# A helical minibinder against a spider glutaredoxin domain

The surface we want to cover is a mostly helical patch on a glutaredoxin domain-containing protein from the spider Oedothorax gibbosus. It mixes methionine, tyrosine and small nonpolar residues with charged side chains.

Here is the target: MEGISPEGMDEQQLDMYWRGASVELINKHRVLVFGKSTCPYCIRVKDLFKKLGVEFFAYEFDQEGDDGLRMKKAMHQYTGKTSVPQVFIKGKHIGGCDDTMSAHDKGEIQKLLQNGCS

And here is our starting binder, 85 residues long: SREIERALLEAGDQLEEAMRSGDEQAAEFIVSYFYYLVGRSRNRRLSRRVLRRMMRAMSPRSARELRRRLEQIEAMLEAAEAAAQ

Predicted complex (target, then binder):
Amino acid sequence: MEGISPEGMDEQQLDMYWRGASVELINKHRVLVFGKSTCPYCIRVKDLFKKLGVEFFAYEFDQEGDDGLRMKKAMHQYTGKTSVPQVFIKGKHIGGCDDTMSAHDKGEIQKLLQNGCS
Amino acid sequence: SREIERALLEAGDQLEEAMRSGDEQAAEFIVSYFYYLVGRSRNRRLSRRVLRRMMRAMSPRSARELRRRLEQIEAMLEAAEAAAQ
Repeated sequence: MEGISPEGMDEQQLDMYWRGASVELINKHRVLVFGKSTCPYCIRVKDLFKKLGVEFFAYEFDQEGDDGLRMKKAMHQYTGKTSVPQVFIKGKHIGGCDDTMSAHDKGEIQKLLQNGCS
Repeated sequence: SREIERALLEAGDQLEEAMRSGDEQAAEFIVSYFYYLVGRSRNRRLSRRVLRRMMRAMSPRSARELRRRLEQIEAMLEAAEAAAQ
């Protein structure tokens, strides 16, 4: 990756870097799932998006080593939540598994994906 | 690079709005995102322009940490410019 890397950063710079990286992921993907690859609730959420035919990105904290620890800290700072999954759709924080299923049952996910914010 | 440049400009707009609305948490994450984008952008001139916009949007009441973070980004841009000489 071009530009400045996290190698050589002090703790304050790393904090800014990983907060920024989390915003980039949230903005870059129509659907972002912060999760762990072995978590049943995370799998349920991913299966929902597969069933809907919706492209999503899953950031698997358990597969990223120390980077995953830093990204999870950034997710906690952003959402106030430490649990997984945490779902974002077009930059909007939906919540965890129950929140995502509830939003789906109410037709809110389909509305967000078809019309953006309208 | 065009995508990063749009993101830089949008971050400037977003910070100005966050400062007008007094949303300090949003401002904190926008400045962190700007830090991230500056590290990836090759367009130092645009980055400095957006930085100046952000600095002008800071009020005397702004959190001291936000101002310090923008000053750190400014130093990073100056160091990158010096290294390119």

Everything we say about binding rests on computed models of the complex and computed assessments of their interfaces, with nothing measured. Each round alters the current lead, the best design so far, and is compared with it.

## The middle of the binder's second helix

We begin with p.Tyr35Phe, at a binder tyrosine that rests against target Met9, Met16 and Tyr17. The change is predicted to be tolerated, with no gain, so the lead stays. Phe35 has no stable contact, which suggests the original packing contributes little.

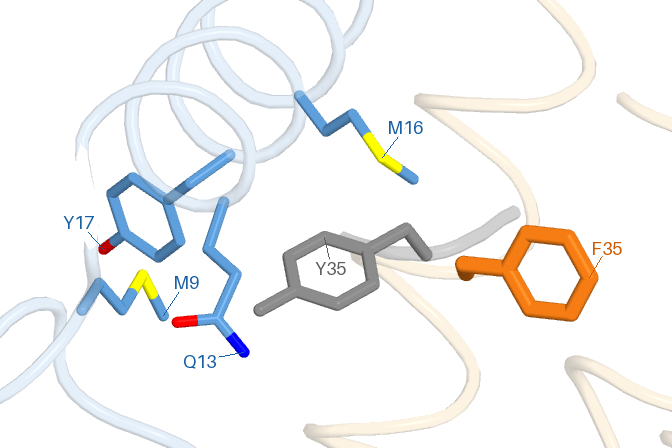
The change p.Tyr35Phe near target Met9, Gln13, Met16 and Tyr17, with the old side chain gray, the new one orange and target residues blue. In every panel, a dashed line is a polar contact in that particular model; the text follows the consensus of the predictions, so the two can differ.

Round two combines p.Glu28Trp/p.Phe29Lys/p.Gln72Tyr. Binder Glu28 forms a salt bridge with target Arg19, Phe29 nestles among target Arg19, Val23, Gln77 and Tyr78, and Gln72 hydrogen-bonds to target Gln12. This variant is predicted to bind far worse, and it cannot be placed reliably. A charge in the largely nonpolar site of Phe29 is a plausible cause, though the three changes cannot be separated.

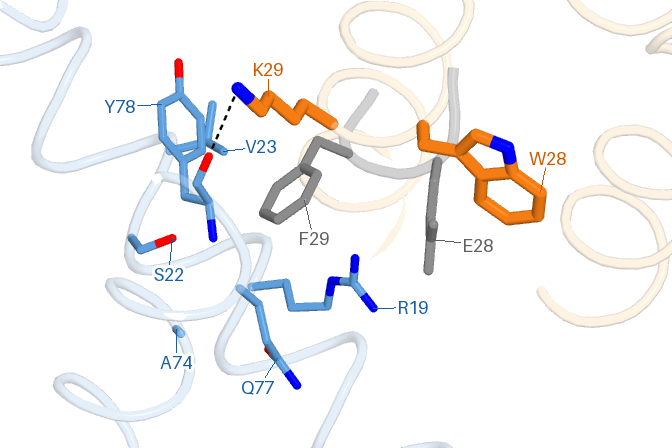
The changes p.Glu28Trp/p.Phe29Lys with target Arg19, Val23, Gln77 and Tyr78.

Next comes p.Ser32Gly, where the serine lies against target Met16 and Arg19. The result is predicted to bind more weakly. Glycine only grazes those residues and target Gly20, so it probably leaves a gap, and it may also loosen the helix.

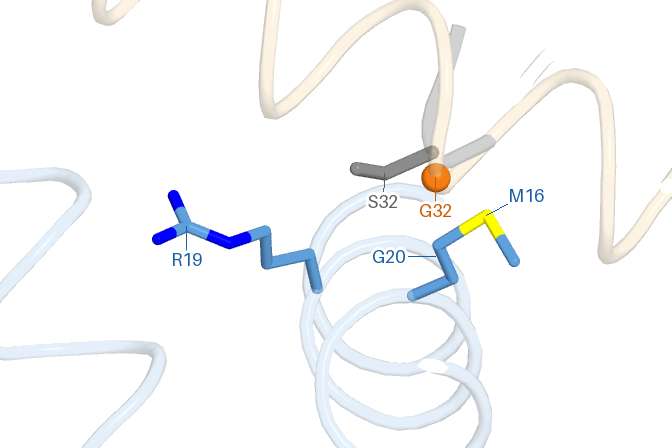
The change p.Ser32Gly opposite target Met16, Arg19 and Gly20.

## Around target Gln77 and Tyr78

In round four, p.Phe29Tyr adds a hydroxyl to the ring seated among target Arg19, Val23, Gln77 and Tyr78. That is predicted to be damaging. The tyrosine hydrogen-bonds to the backbone of target Gln77 but loses its packing against Arg19, and the new bond apparently fails to repay the altered fit.

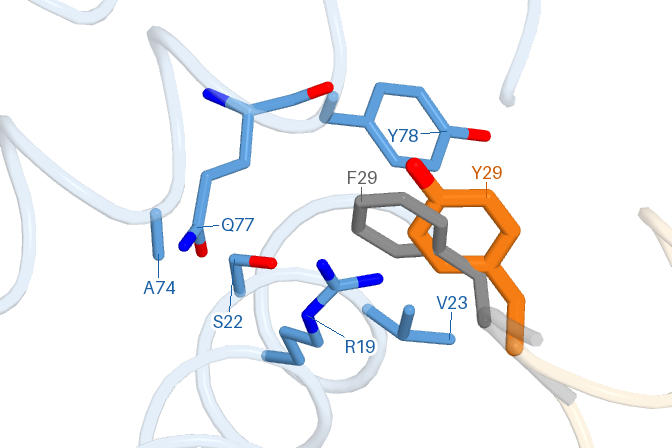
The change p.Phe29Tyr among target Arg19, Val23, Ala74, Gln77 and Tyr78.

Now p.Gln25Asn shortens a side chain that just brushes target Gln77 and Tyr78. This design is predicted to bind more tightly and becomes the current lead. Asn25 hydrogen-bonds to the backbone of target Tyr78, and binder Phe29 now reaches target Ala74 too. The shorter, less flexible side chain likely holds its amide in a better position.

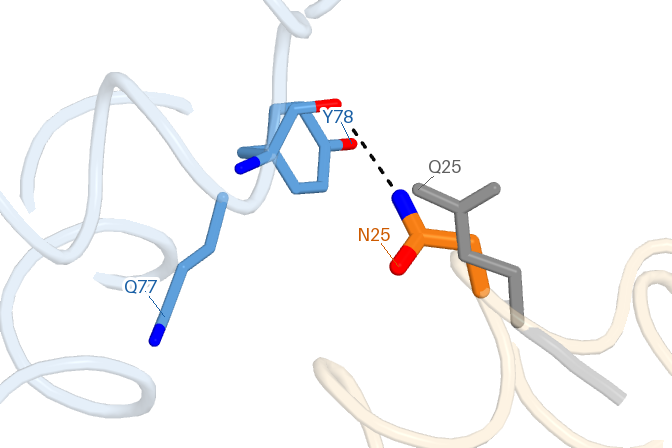
The change p.Gln25Asn beside target Gln77 and Tyr78.

## Over target Gly20 and along the flanks

Round six is p.Tyr33Asn, replacing a ring that covers target Gly20, Val23 and Glu24. It is predicted to be severely damaging, and no dependable arrangement of the complex emerges. Glycine leaves a hollow on the target helix, which a ring can presumably fill and a short amide cannot.

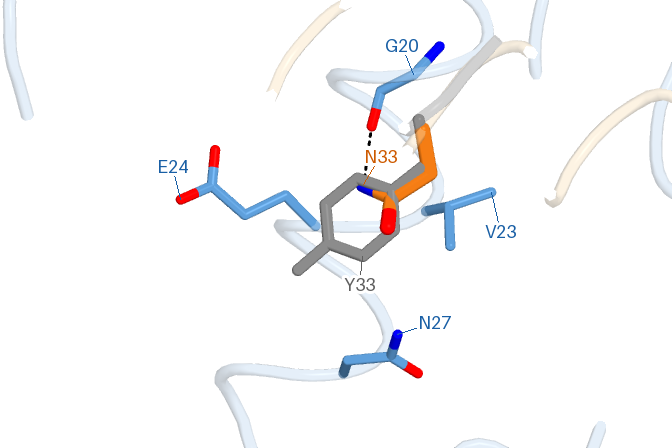
The change p.Tyr33Asn with target Gly20, Val23, Glu24 and Asn27.

With p.Arg68Thr we visit the binder's fourth helix, where the arginine has no lasting target contact. Predicted binding is about the same, and the lead is kept. Threonine finds no partner either, consistent with a position outside the interface.

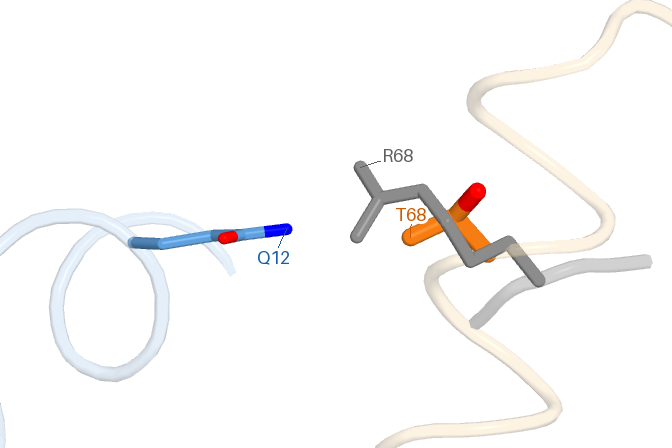
The change p.Arg68Thr with target Gln12.

Round eight brings p.Ala26Arg/p.Tyr36Phe/p.Glu78Asp. Binder Ala26 and Glu78 make no regular contact, while Tyr36 lies over target Tyr17, Gly20, Ala21 and Glu24, hydrogen-bonding to the last. The combination is predicted to bind better, so all three join Asn25 in the current lead. Arg26 leans on target Tyr78, Phe36 keeps the ring's packing without the hydrogen bond, and Asp78 stays unengaged. Binder Glu28 loses its salt bridge, which thus seems dispensable. Extra coverage of target Tyr78 may help, but we cannot credit any one change.

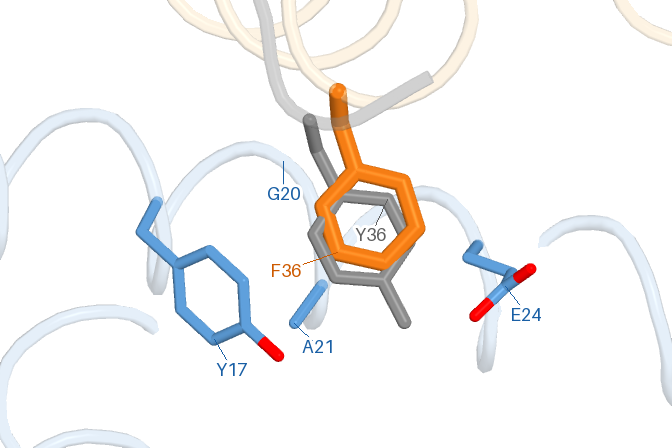
The change p.Tyr36Phe over target Tyr17, Gly20, Ala21 and Glu24.

## Around target Met16

On this new background we repeat p.Ser32Gly, with the serine still against target Met16 and Arg19. The variant is predicted to bind far more weakly. Glycine hardly reaches the target, and binder Arg69 also leaves target Met16, suggesting that this small side chain supports the packing around it.

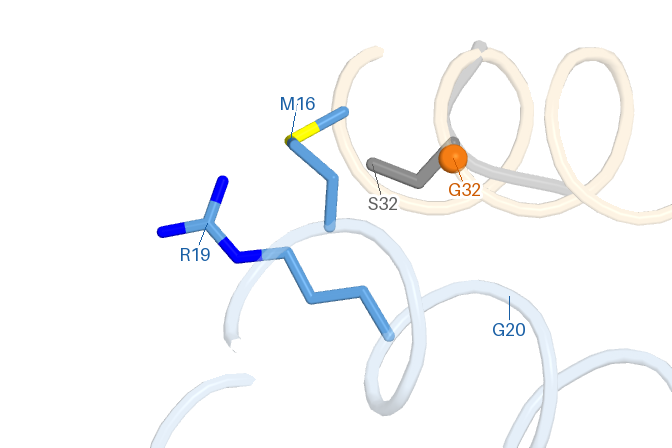
The change p.Ser32Gly facing target Met16, Arg19 and Gly20.

Round ten is p.Ser32Gly/p.Tyr35Phe/p.Gln72Glu. In the lead, binder Ser32 and Tyr35 both touch target Met16, the serine also meets target Arg19, and Gln72 has no consistent partner. The trio is predicted to bind worse. Gly32 and Phe35 merely skim the target, Glu72 remains free, and binder Tyr33 slips off target Gly20. Given its effect alone, glycine is the likeliest cause.

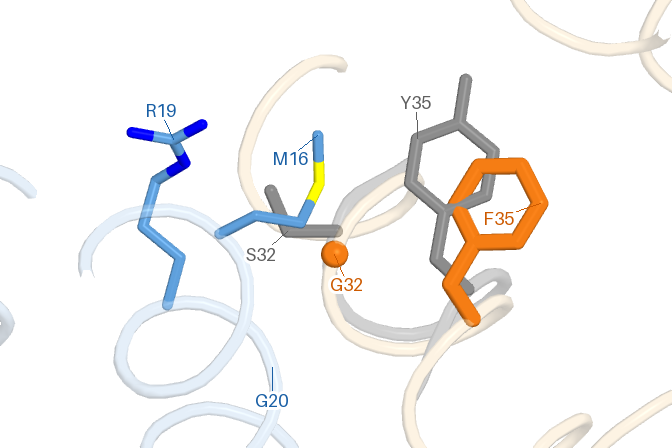
The changes p.Ser32Gly/p.Tyr35Phe near target Met16, Arg19 and Gly20.

Then we have p.Tyr35Phe/p.Leu51His/p.Ala63Pro, where only the tyrosine touches the target, at Met16. The set is predicted to be tolerated, without displacing the lead. Phe35 spreads across target Met9, Gln13, Met16 and Tyr17, while the other two stay clear. Binder Arg26 loses target Tyr78, so gains and losses may cancel.

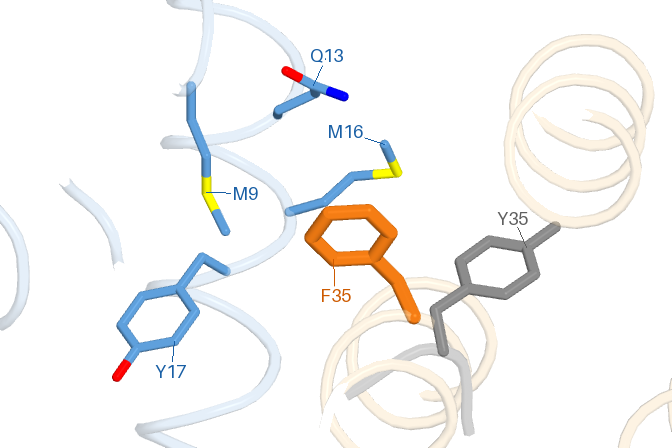
The change p.Tyr35Phe alongside target Met9, Gln13, Met16 and Tyr17.

Round twelve takes p.Gln72Glu alone, at a glutamine with no settled contact. It is predicted to bind about equally well and is not carried forward. The glutamate is likewise unpartnered, so its charge probably matters little.

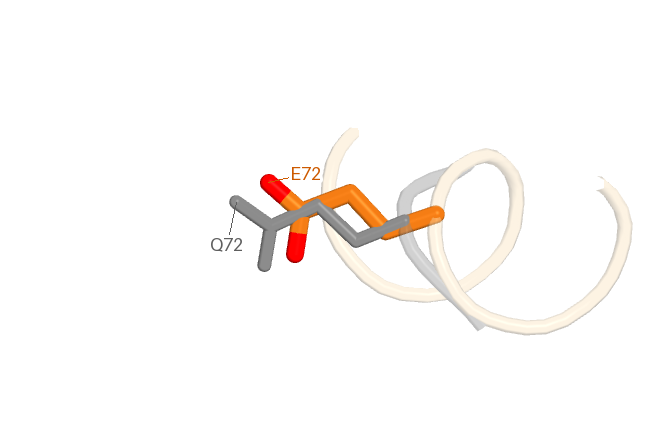
The change p.Gln72Glu, with no target residue near enough to draw.

In p.Met55Arg/p.Arg69Phe/p.Gln72Glu, only binder Arg69 starts with a contact, against target Met16. This design is predicted to bind much worse. Phe69 still meets that methionine, Arg55 has no partner, and Glu72 grazes target Gln13. Farther off, binder Gln14, Arg26 and Tyr33 each lose a contact. Since Glu72 alone is neutral, suspicion falls on the other two changes, though their own contacts do not explain the result.

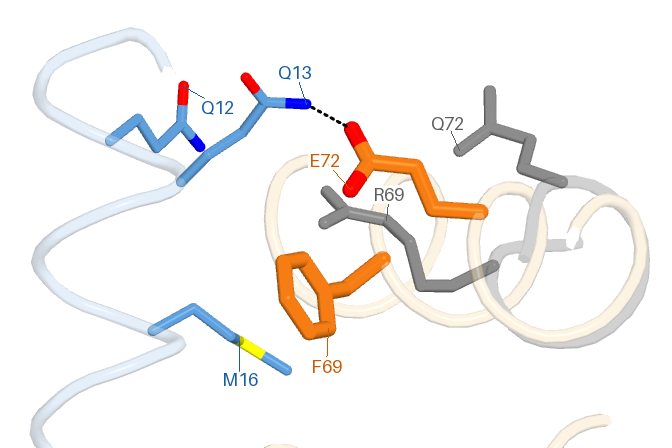
The changes p.Arg69Phe/p.Gln72Glu with target Gln12, Gln13 and Met16.

Round fourteen applies p.Tyr35Phe by itself, removing the hydroxyl from a ring that touches target Met16. The change is predicted to be neutral, and the lead stands. Phe35 holds no persistent contact, again implying that this position contributes little.

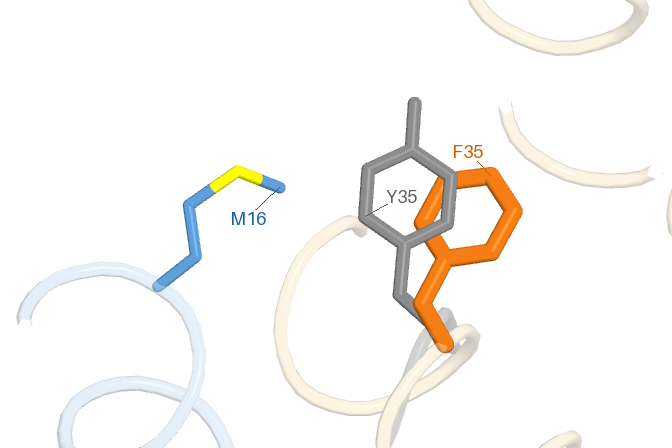
The change p.Tyr35Phe next to target Met16.

## Along the target helix, from Tyr17 to Asn27

Consider p.Glu10Tyr/p.Phe36Val/p.Arg40Tyr. Binder Glu10 touches target Asn27, Phe36 covers target Tyr17, Gly20, Ala21 and Glu24, and Arg40 hydrogen-bonds to target Tyr17. Together the changes are predicted to be highly damaging. The binder shifts, Val36 meets target Met1 and Tyr17, and both new tyrosines make only glancing contact. Valine may be too small to replace the ring, although its effect is not isolated.

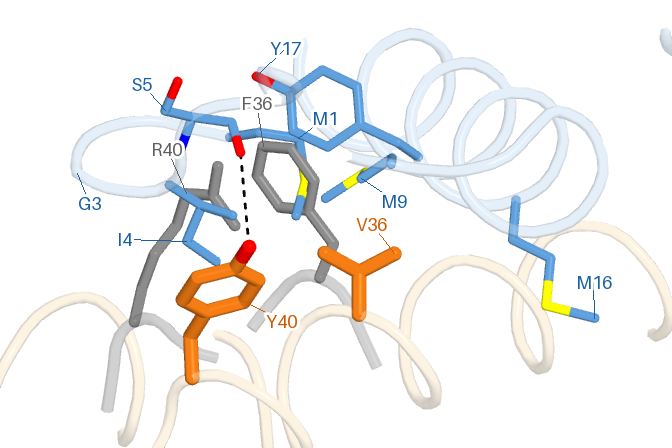
The changes p.Phe36Val/p.Arg40Tyr with target Met1, Ile4, Met16 and Tyr17.

Round sixteen is p.Gln14Tyr/p.Phe29Asn/p.Ser32Tyr. Binder Gln14 hydrogen-bonds to target Asn27, Phe29 fills its site between target Arg19 and Tyr78, and Ser32 touches target Met16 and Arg19. The variant is predicted to bind much more weakly. Tyr32 gains a hydrogen bond to target Arg19, but the binder moves, Tyr14 disengages, Asn29 keeps only target Val23 and Tyr78, and binder Asn25 loses its backbone bonds. An underfilled site at 29 and crowding at 32 could both contribute.

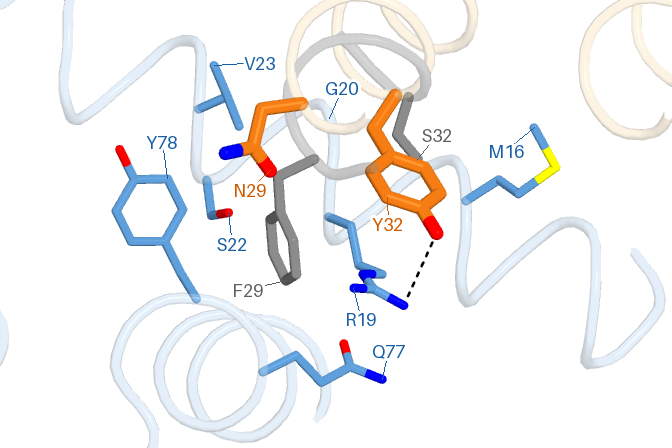
The changes p.Phe29Asn/p.Ser32Tyr among target Met16, Arg19, Val23 and Tyr78.

With p.Phe29Leu/p.Tyr33Ser/p.Phe36Tyr we alter three rings that together cover the target helix from Tyr17 to Glu24 and reach across to target Tyr78. The result is predicted to bind far worse, with no trustworthy placement to inspect. Earlier leads carry Tyr36, so losing the rings at 29 and 33 is the more likely explanation.

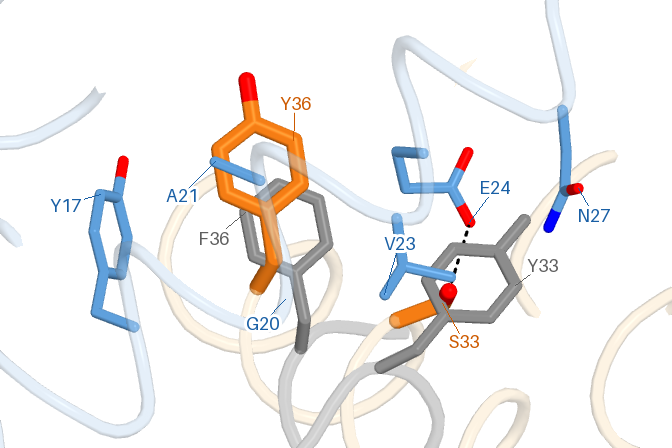
The changes p.Tyr33Ser/p.Phe36Tyr with target Tyr17, Gly20, Ala21, Val23 and Glu24.

## The whole interface

The best design comes from round eight. It carries p.Gln25Asn/p.Ala26Arg/p.Tyr36Phe/p.Glu78Asp and is predicted to bind far better than the start, with a confidently modelled interface.

Its sequence is: SREIERALLEAGDQLEEAMRSGDENRAEFIVSYFYFLVGRSRNRRLSRRVLRRMMRAMSPRSARELRRRLEQIEAMLDAAEAAAQ

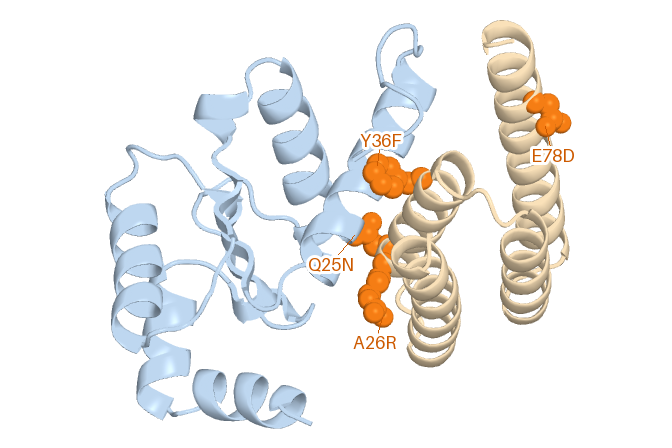
The final complex, with the target pale blue, the binder pale orange and side chains that differ from the start as orange spheres.

So what does this target want? The predictions favor a row of aromatic rings on the binder's second helix: phenylalanine at 29, between target Val23 and Tyr78, and tyrosine at 33 with phenylalanine at 36, around target Gly20. The evidence for position 36 comes only from combined changes. They also favor a small serine at 32 against target Met16 and Arg19, and asparagine at 25 to hydrogen-bond with the backbone of target Gln77 and Tyr78. Arginine at 26 may add useful cover, while binder positions 35, 68 and 72 accept the single changes tried.

The predictions argue against glycine at 32, an added hydroxyl at 29, and trading the central rings for small or charged side chains. Here, a new hydrogen bond does not appear to make up for lost packing.